Designing a minibinder against a family 104 glycoside hydrolase

How can a small protein cover an oily patch while accommodating the polar and charged groups around it? That is the problem at this site on a glycoside hydrolase family 104 protein from Pseudomonadota, where mostly helical hydrophobic side chains lie beside asparagine, glutamate and basic residues. All structures and binding effects here come from computation, not from experiments.

Target sequence: MIEKLRAALADTNVRAFLHVIRAGEGTADDDGYRRQFGGELFTDFSRHPNRAITKTLGDKQLTSTAAGAYQFLGRTWSECQAALNLPDFSPASQDLAAVFLIARRKGLRACHSRPS

Starting binder, 65 residues: FLENGEDLLLEALDFVESLEPGERIIVMINHRKDPKPPHPFGKDAWLTIIYRDKNGEIRIVKIEP

Backbone model:
């Protein structure tokens, strides 16, 4: 499984898709792998920060644990880390988790929603 | 991310998967009506995909929710 994910990361079309996700999440810059919800940076790649941050956006308040280039929620990261046996929250680990979630979502949709 | 069932990203993924060998994405662009939403790929968003097709020609596709 993880070897297929590494192969997928070598595909420039997959990387373009990942890049648009980062652009939409506001993490396409060099510091994007270290960005928390609301924009603040963390420094420790040994783990997902798992900090609930509240921000006011217009007339709303939003609370999230989202962190990294793909804005993983703390619980979502825990699932990826366990499934892939990821050693840390490094950029390489984040990319693998992103492709894993994409592949999982694709499999789920193909099972339930795709007419042939 | 992918936590809220973003149909836009799923349609974009379908497009990426439909590409034939040798077809290459040049850029994907995320557009939004509101520049600050918590859902960058929700109902008020769309994508432009610029790619090189199998004949070497530049194509532009718009993906909408």
């Amino acid at each position: 499984m993880i070897e297929k994910l590494r192969a997928a990361l070598a595909d420039t079309n997959v990387r373009a898709f990942l890049h648009v996700i980062r652009a939409g999440e506001g993490t396409a810059d060099d510091d994007g792998y270290r960005r928390q919800f609301g924009g603040e940076l963390f420094t420790d790649f040994s783990r997902h920060p798992n900090r609930a941050i509240t921000k006011t956006l217009g007339d709303k308040q939003l609370t999230s644990t989202a962190a990294g280039a793909y804005q993983f929620l703390g619980r979502t990261w825990s699932e990826c880390q366990a499934a892939l046996n990821l050693p840390d929250f490094s950029p390489a680990s984040q990319d693998l988790a992103a492709v894993f979630l994409i592949a999982r979502r694709k499999g789920l949709r193909a099972c339930h929603s795709r007419p042939s | 991310f992918l936590e809220n069932g973003e149909d836009l990203l799923l349609e974009a993924l379908d497009f990426v998967e439909s590409l034939e060998p040798g077809e290459r994405i040049i850029v994907m662009i995320n557009h939004r009506k509101d520049p600050k939403p918590p859902h960058p790929f929700g109902k008020d968003a769309w994508l432009t995909i610029i790619y090189r097709d199998k004949n070497g020609e530049i194509r532009i596709v718009k993906i909408e929710p």

Each candidate is made from the best design so far and compared with it. Swapped residues always belong to the binder, and the residues they touch belong to the target.

What happens with Asp14 to Gln and Phe41 to Leu? Helix residue Asp14 forms a salt bridge with Arg109, while loop residue Phe41 rests on Ile21 and Gly24.

Prediction: A large loss, with no reliable binding arrangement. Removing a charge and shrinking a hydrophobic contact could each contribute.

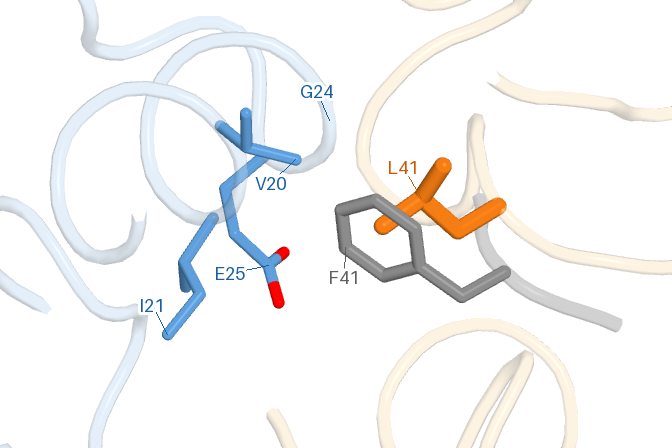
Phe41 to Leu near Ile21 and Gly24, with the old side chain gray, the new one orange and target residues blue. Throughout, dashed lines are the polar contacts of just the one model drawn; the text follows the consensus of the predictions, so the two can differ.

What about Phe1 to Val and Leu2 to Ile, in the N-terminal loop? Phe1 sits among Ile21, Tyr70, Phe72, Ala98, Leu101 and Ile102, its backbone hydrogen-bonded to that of Gln71. Leu2 touches Leu101 and Ile102.

Prediction: The candidate is predicted to bind worse. Val1 moves to Glu25, and Ile2 takes over part of the vacated pocket, probably filling it less well than the ring.

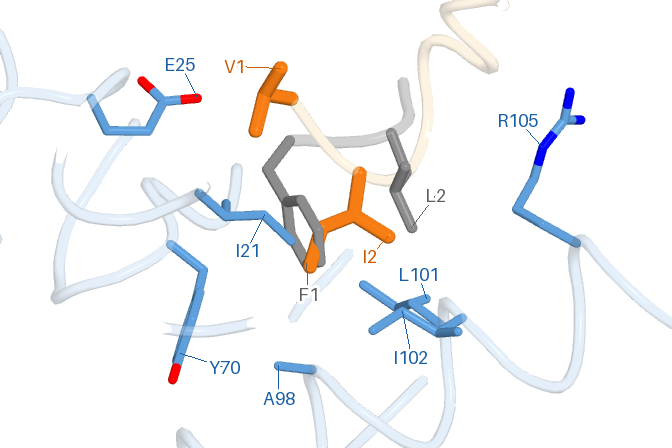
Phe1 to Val and Leu2 to Ile, with Ile21, Glu25, Tyr70 and Leu101.

How do the loop swaps Asn4 to Glu and Pro40 to Arg fare? Asn4 has no lasting contact, and Pro40 lies against Gly24.

Prediction: Predicted binding is reduced. Glu4 stays free and Arg40 pairs with Glu25, but the binder's Leu10 loses its backbone hydrogen bond to Arg109. An exposed salt bridge may not repay the loss of proline's packing and rigidity.

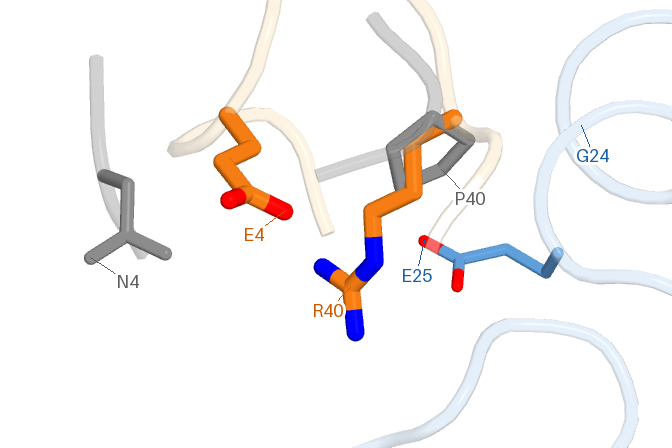
Pro40 to Arg and Asn4 to Glu, with Gly24 and Glu25.

What follows from Ala12 to Tyr and Glu23 to Gln? Ala12, in the helix, touches Phe17, and the loop backbone at Glu23 hydrogen-bonds to Asn13.

Prediction: Predicted binding falls sharply, and the binder's placement becomes uncertain. Glutamine keeps the same backbone groups, so crowding by tyrosine is the likelier cause.

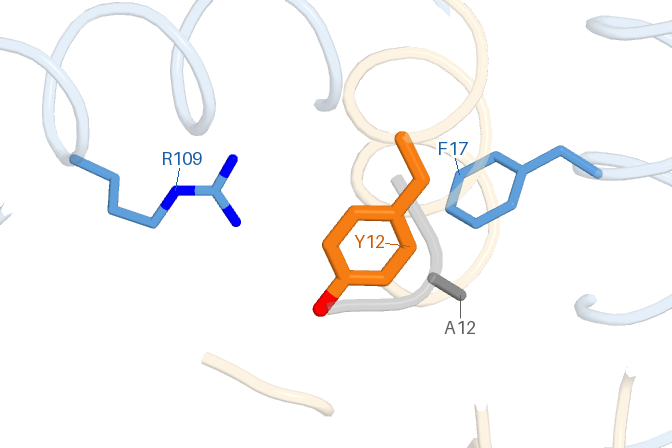
Ala12 to Tyr near Phe17, overlaid on the earlier design's pose.

And Ala12 to Phe with Phe41 to Met? The original residues contact Phe17 and the Ile21–Gly24 surface, respectively.

Prediction: A large loss, without a dependable pose. Position 12 may lack room for a ring, and flexible methionine may be a poor substitute for a flat phenyl group.

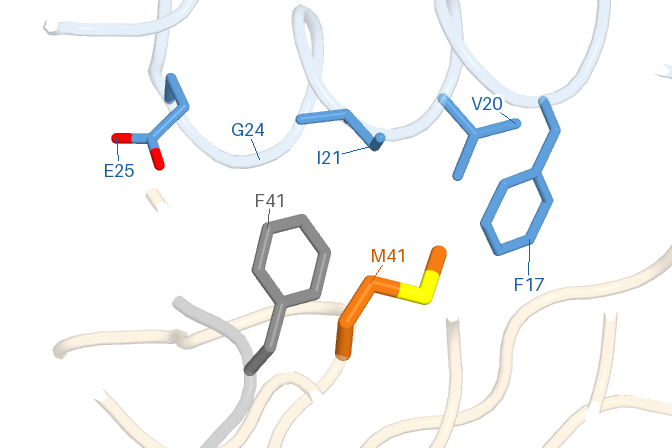
Phe41 to Met beside Val20, Ile21 and Gly24.

What do Leu13 to Phe and Met28 to Glu do? From the helix, Leu13 contacts Phe17 and Ile102; from the strand, Met28 covers Phe17 and Val20.

Prediction: This candidate is predicted to bind much worse. Phe13 additionally reaches Val14 and Lys106, but Glu28 holds no contact. The binder's Asp14 switches from Arg109 to Lys106, and its Leu9 leaves Ile21. A carboxylate probably suits the oily surface poorly.

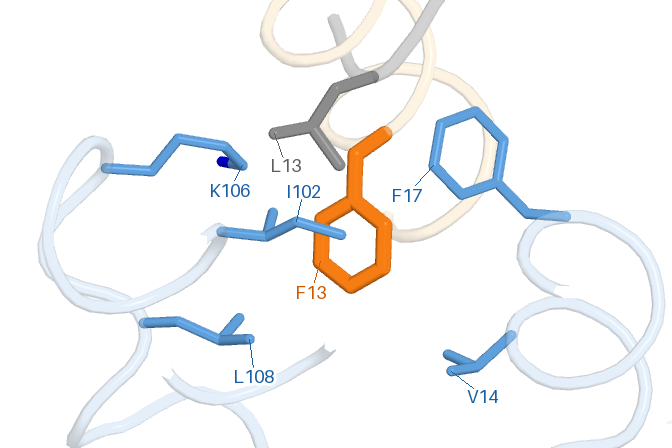
Leu13 to Phe among Val14, Phe17, Ile102 and Lys106.

What is the effect of Leu2 to Asp and Ile25 to Ser? Leu2 leans on Leu101 and Ile102. Strand residue Ile25 touches Asn13 and Ala16, with a backbone hydrogen bond to Asn13.

Prediction: Predicted binding is greatly reduced, and no convincing complex emerges. Both swaps trade nonpolar packing for small, water-loving groups, which likely explains it.

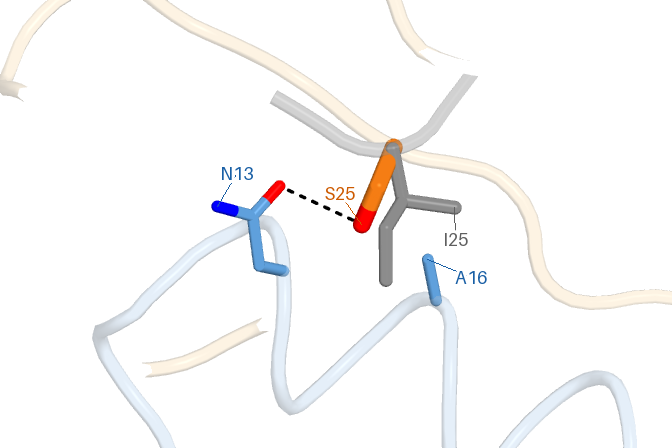
Ile25 to Ser beside Asn13 and Ala16.

How about Leu13 to Trp and Arg24 to Thr? Leu13 meets Phe17 and Ile102, while Arg24, on the strand, only grazes Thr12 and Asn13.

Prediction: The candidate is predicted to bind better and becomes the best design so far. Trp13 spans Val14, Phe17, Ile102 and Lys106, and Thr24 brushes Asn13. The binder's Asp14 gains a salt bridge to Lys106, although its Leu10 loses the hydrogen bond to Arg109 and its Glu17 stops packing against Lys106. The broad indole plausibly buries more surface, though threonine, which favors strands, may help too. Phe13 reached the same residues, so the earlier loss may owe more to Glu28.

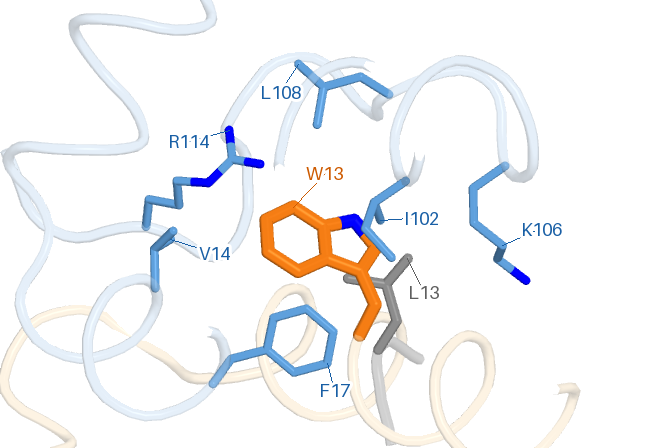
Leu13 to Trp among Val14, Phe17, Ile102 and Lys106.

With those swaps in place, what of Glu3 to Asn and Leu19 to Asp? Both are in loops: Glu3 touches Leu73 and hydrogen-bonds to Thr76, and Leu19 lies against Asn13.

Prediction: A large loss, leaving the docking unresolved. Asparagine may fall short of Thr76, and aspartate offers little of leucine's packing surface.

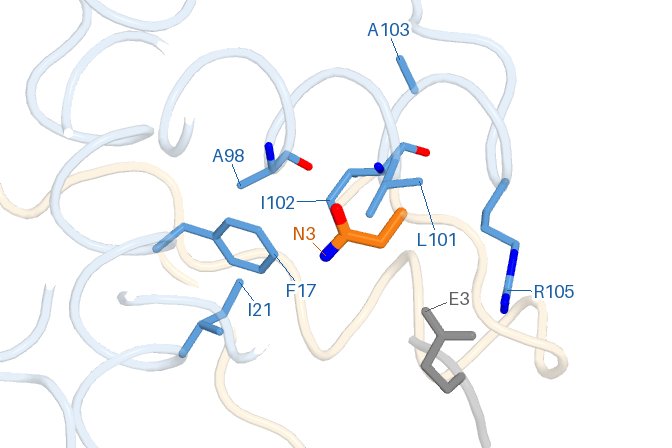
Glu3 to Asn, overlaid on the earlier design's pose, with Leu101, Ile102 and Arg105.

What comes of the helix swaps Leu10 to Phe and Val16 to Ala? Leu10 rests along Arg105 and Lys106, and Val16 against Asn13 and Phe17.

Prediction: Predicted binding drops steeply, with no trustworthy pose. The ring may fit badly against the basic side chains, while alanine may leave a gap.

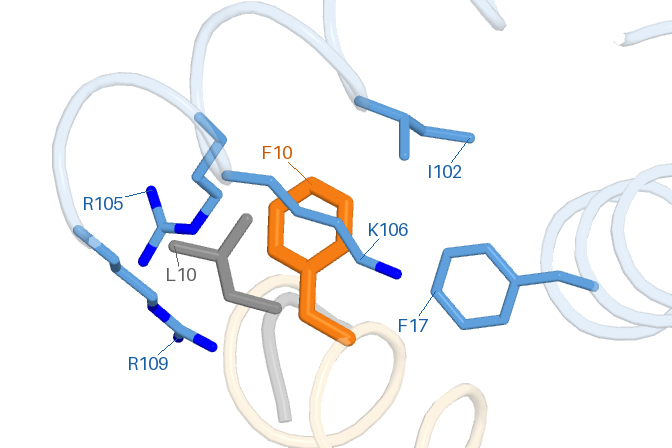
Leu10 to Phe near Ile102, Arg105 and Lys106.

What if the swaps are Leu2 to Phe and Val16 to Ile? Leu2 contacts Leu101 and Ile102, and its backbone now hydrogen-bonds to Arg105. Val16 touches Asn13 and Phe17.

Prediction: The candidate is predicted to bind far worse and cannot be placed reliably. Both residues stay hydrophobic but grow, suggesting a tight fit at one position or both.

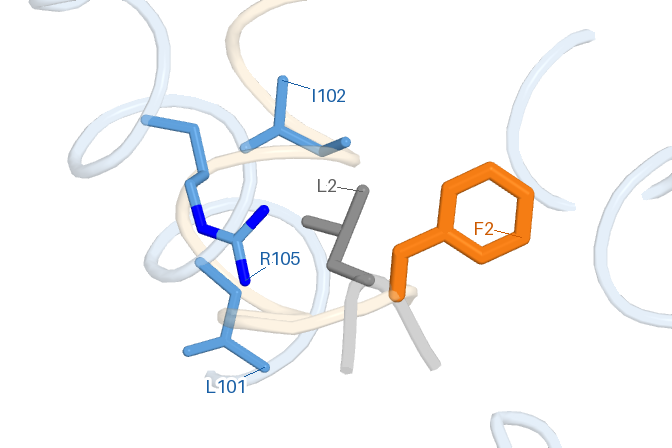
Leu2 to Phe near Leu101, Ile102 and Arg105, overlaid on the earlier design's pose.

How does the binder respond to Phe1 to Glu and Glu3 to Ile? Phe1 fills the pocket around Tyr70 and Phe72, and Glu3 reaches Leu73 and Thr76.

Prediction: A large loss, with no well-defined complex. A charge in the hydrophobic pocket would be costly, and isoleucine's side chain cannot hydrogen-bond to Thr76.

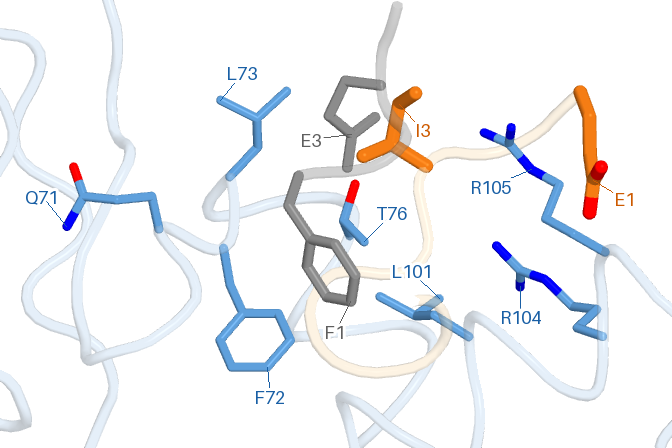
Phe1 to Glu and Glu3 to Ile, overlaid on the earlier design's pose, with Phe72, Leu73 and Thr76.

What about pairing Leu10 to Phe with Met28 to Gln? Leu10 adjoins Arg105 and Lys106, while Met28 lies over Phe17 and Val20.

Prediction: Predicted binding is much reduced, and the pose is in doubt. Phe10 recurring in a loss casts suspicion on it, but a polar amide at position 28 could also be responsible.

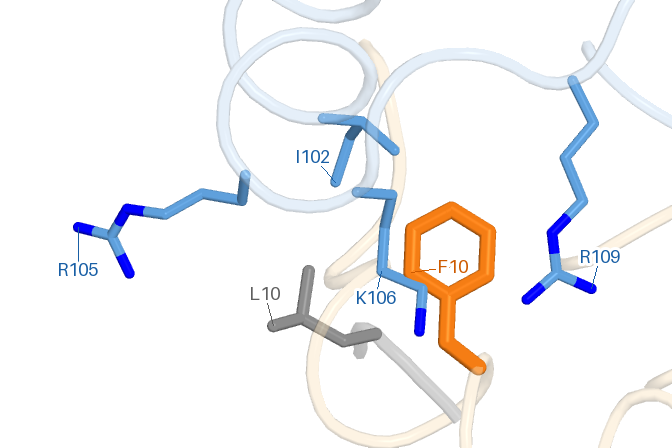
Leu10 to Phe near Arg105 and Lys106, overlaid on the earlier design's pose.

What happens with Glu11 to Lys in the helix and Pro37 to Asn in a loop? Neither original residue keeps in contact with the target.

Prediction: Predicted binding is improved, and this is now the best design so far. Neither new residue holds a target contact either, so the contacts do not explain the gain.

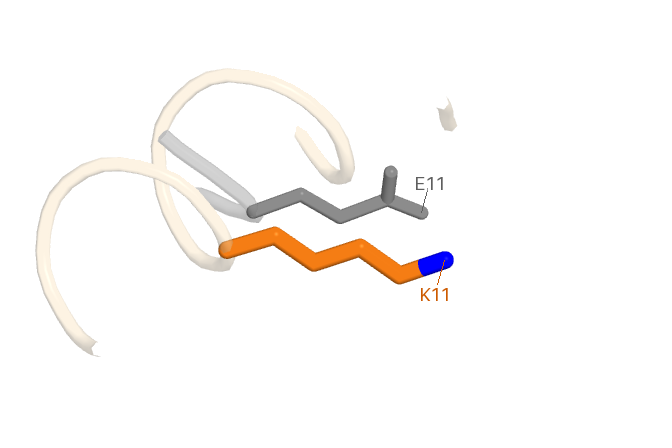
Glu11 to Lys, with no target residue close enough to draw.

Building on that design, how do Asn30 to His and His39 to Tyr compare? Strand residue Asn30 skims Val20 and Gly24, and loop residue His39 has no regular partner.

Prediction: Predicted binding is essentially unchanged, and the swaps are not kept. His30 settles against Gly24 and Tyr39 remains unengaged, suggesting that these positions are peripheral.

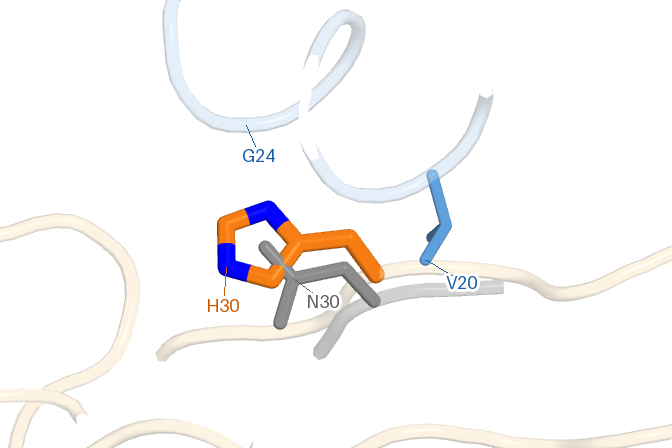
Asn30 to His beside Val20 and Gly24.

What results from Glu3 to Tyr and Pro40 to Glu? At this stage Glu3 rests on Leu73, and Pro40 on Gly24.

Prediction: A large loss. Tyr3 finds no stable contact and Glu40 scarcely reaches Gly24. The binder's Phe1 also loses Phe72, and its Leu2 loses the hydrogen bond to Arg105, so the N-terminal loop appears to be unseated.

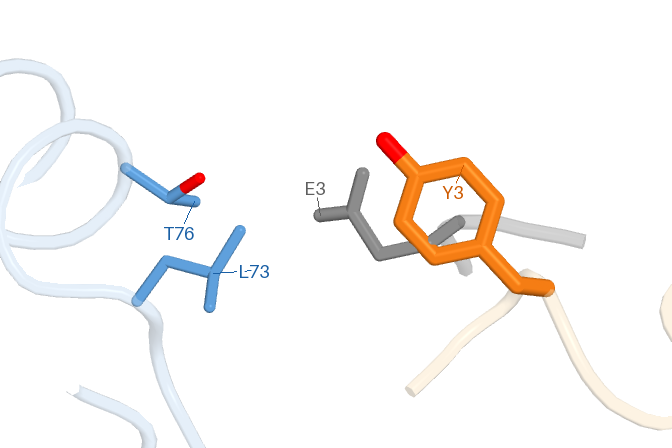
Glu3 to Tyr near Leu73 and Thr76.

What of Ala12 to Glu together with returning Thr24 to Arg? Ala12 faces Phe17, while Thr24 lightly touches Thr12 and Asn13.

Prediction: The candidate is predicted to bind much worse, with no credible placement. Since the starting binder docks with Arg24, suspicion falls mainly on Glu12. Like tyrosine and phenylalanine, it may be too large here, and it adds a charge.

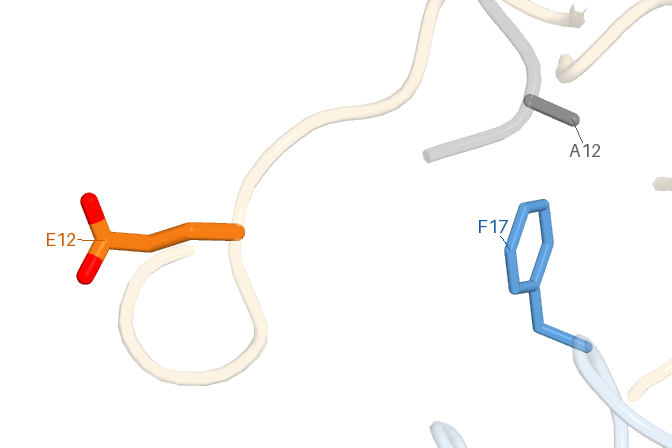
Ala12 to Glu beside Phe17, overlaid on the earlier design's pose.

How do Phe1 to Ala and Glu23 to Lys turn out? Phe1 occupies the hydrophobic pocket, and Glu23 makes its backbone hydrogen bond to Asn13.

Prediction: Predicted binding is sharply reduced. Ala1 leaves the pocket for a backbone hydrogen bond to Glu25, and Lys23 only brushes Asn13. The binder's Leu2 slides toward Ile21, Tyr70 and Ala98, apparently an inadequate replacement for the ring.

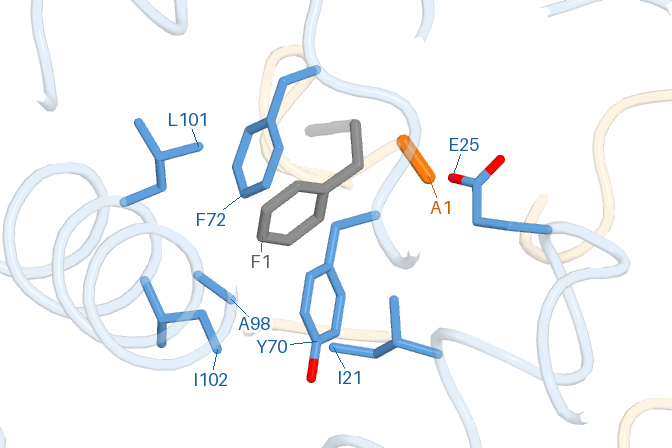
Phe1 to Ala, with Ile21, Glu25, Tyr70 and Phe72.

What do Glu6 to Asp and Met28 to Glu bring? Helix residue Glu6 now forms a salt bridge with Arg105, and Met28 covers Phe17 and Val20.

Prediction: A large loss. Asp6 loses the salt bridge, probably because it is shorter. Glu28 touches Val20 and hydrogen-bonds to the Phe17 backbone, but no longer packs against that residue, which again suggests a need for nonpolar bulk.

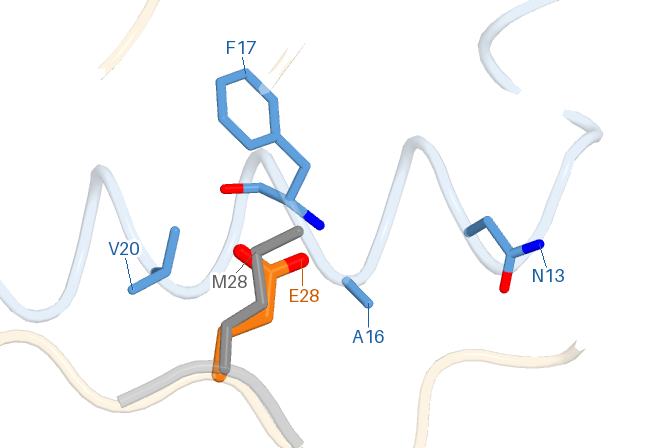
Met28 to Glu near Phe17 and Val20.

The best design overall carries Glu11 to Lys, Leu13 to Trp, Arg24 to Thr and Pro37 to Asn. It is predicted to bind far better than the starting binder, with a confidently modelled interface.

Final sequence: FLENGEDLLLKAWDFVESLEPGETIIVMINHRKDPKNPHPFGKDAWLTIIYRDKNGEIRIVKIEP

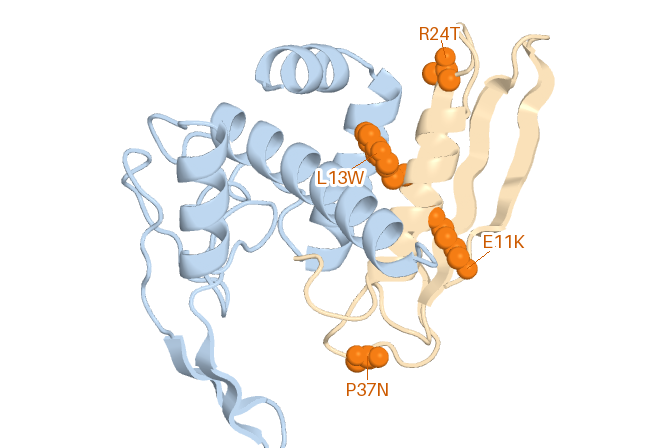
The final complex, with the target pale blue, the binder pale orange and changed side chains as orange spheres.

What does this target want from a binder? Every candidate combines swaps, so individual preferences are inferences. The predictions favor binder Phe1 in the pocket around the target's Ile21, Tyr70 and Phe72, with Leu2 beside it. They also favor closely fitted hydrophobic side chains around the target's Phe17: Leu9, a small Ala12, a broad Trp13, Val16 and Met28. Binder Pro40 and Phe41 cover the target's Gly24, while Leu19, Ile25 and the backbone at position 23 hold its Asn13.

At the edges, the predictions favor binder Glu3 against the target's Leu73, and acidic Glu6 and Asp14 facing its Arg105 and Lys106, with binder Leu10 along those basic side chains. They argue against shrinking or charging binder position 1, adding bulk at 2, 10 or 12, putting polar groups at 25 or 28, and giving up close packing for an exposed salt bridge.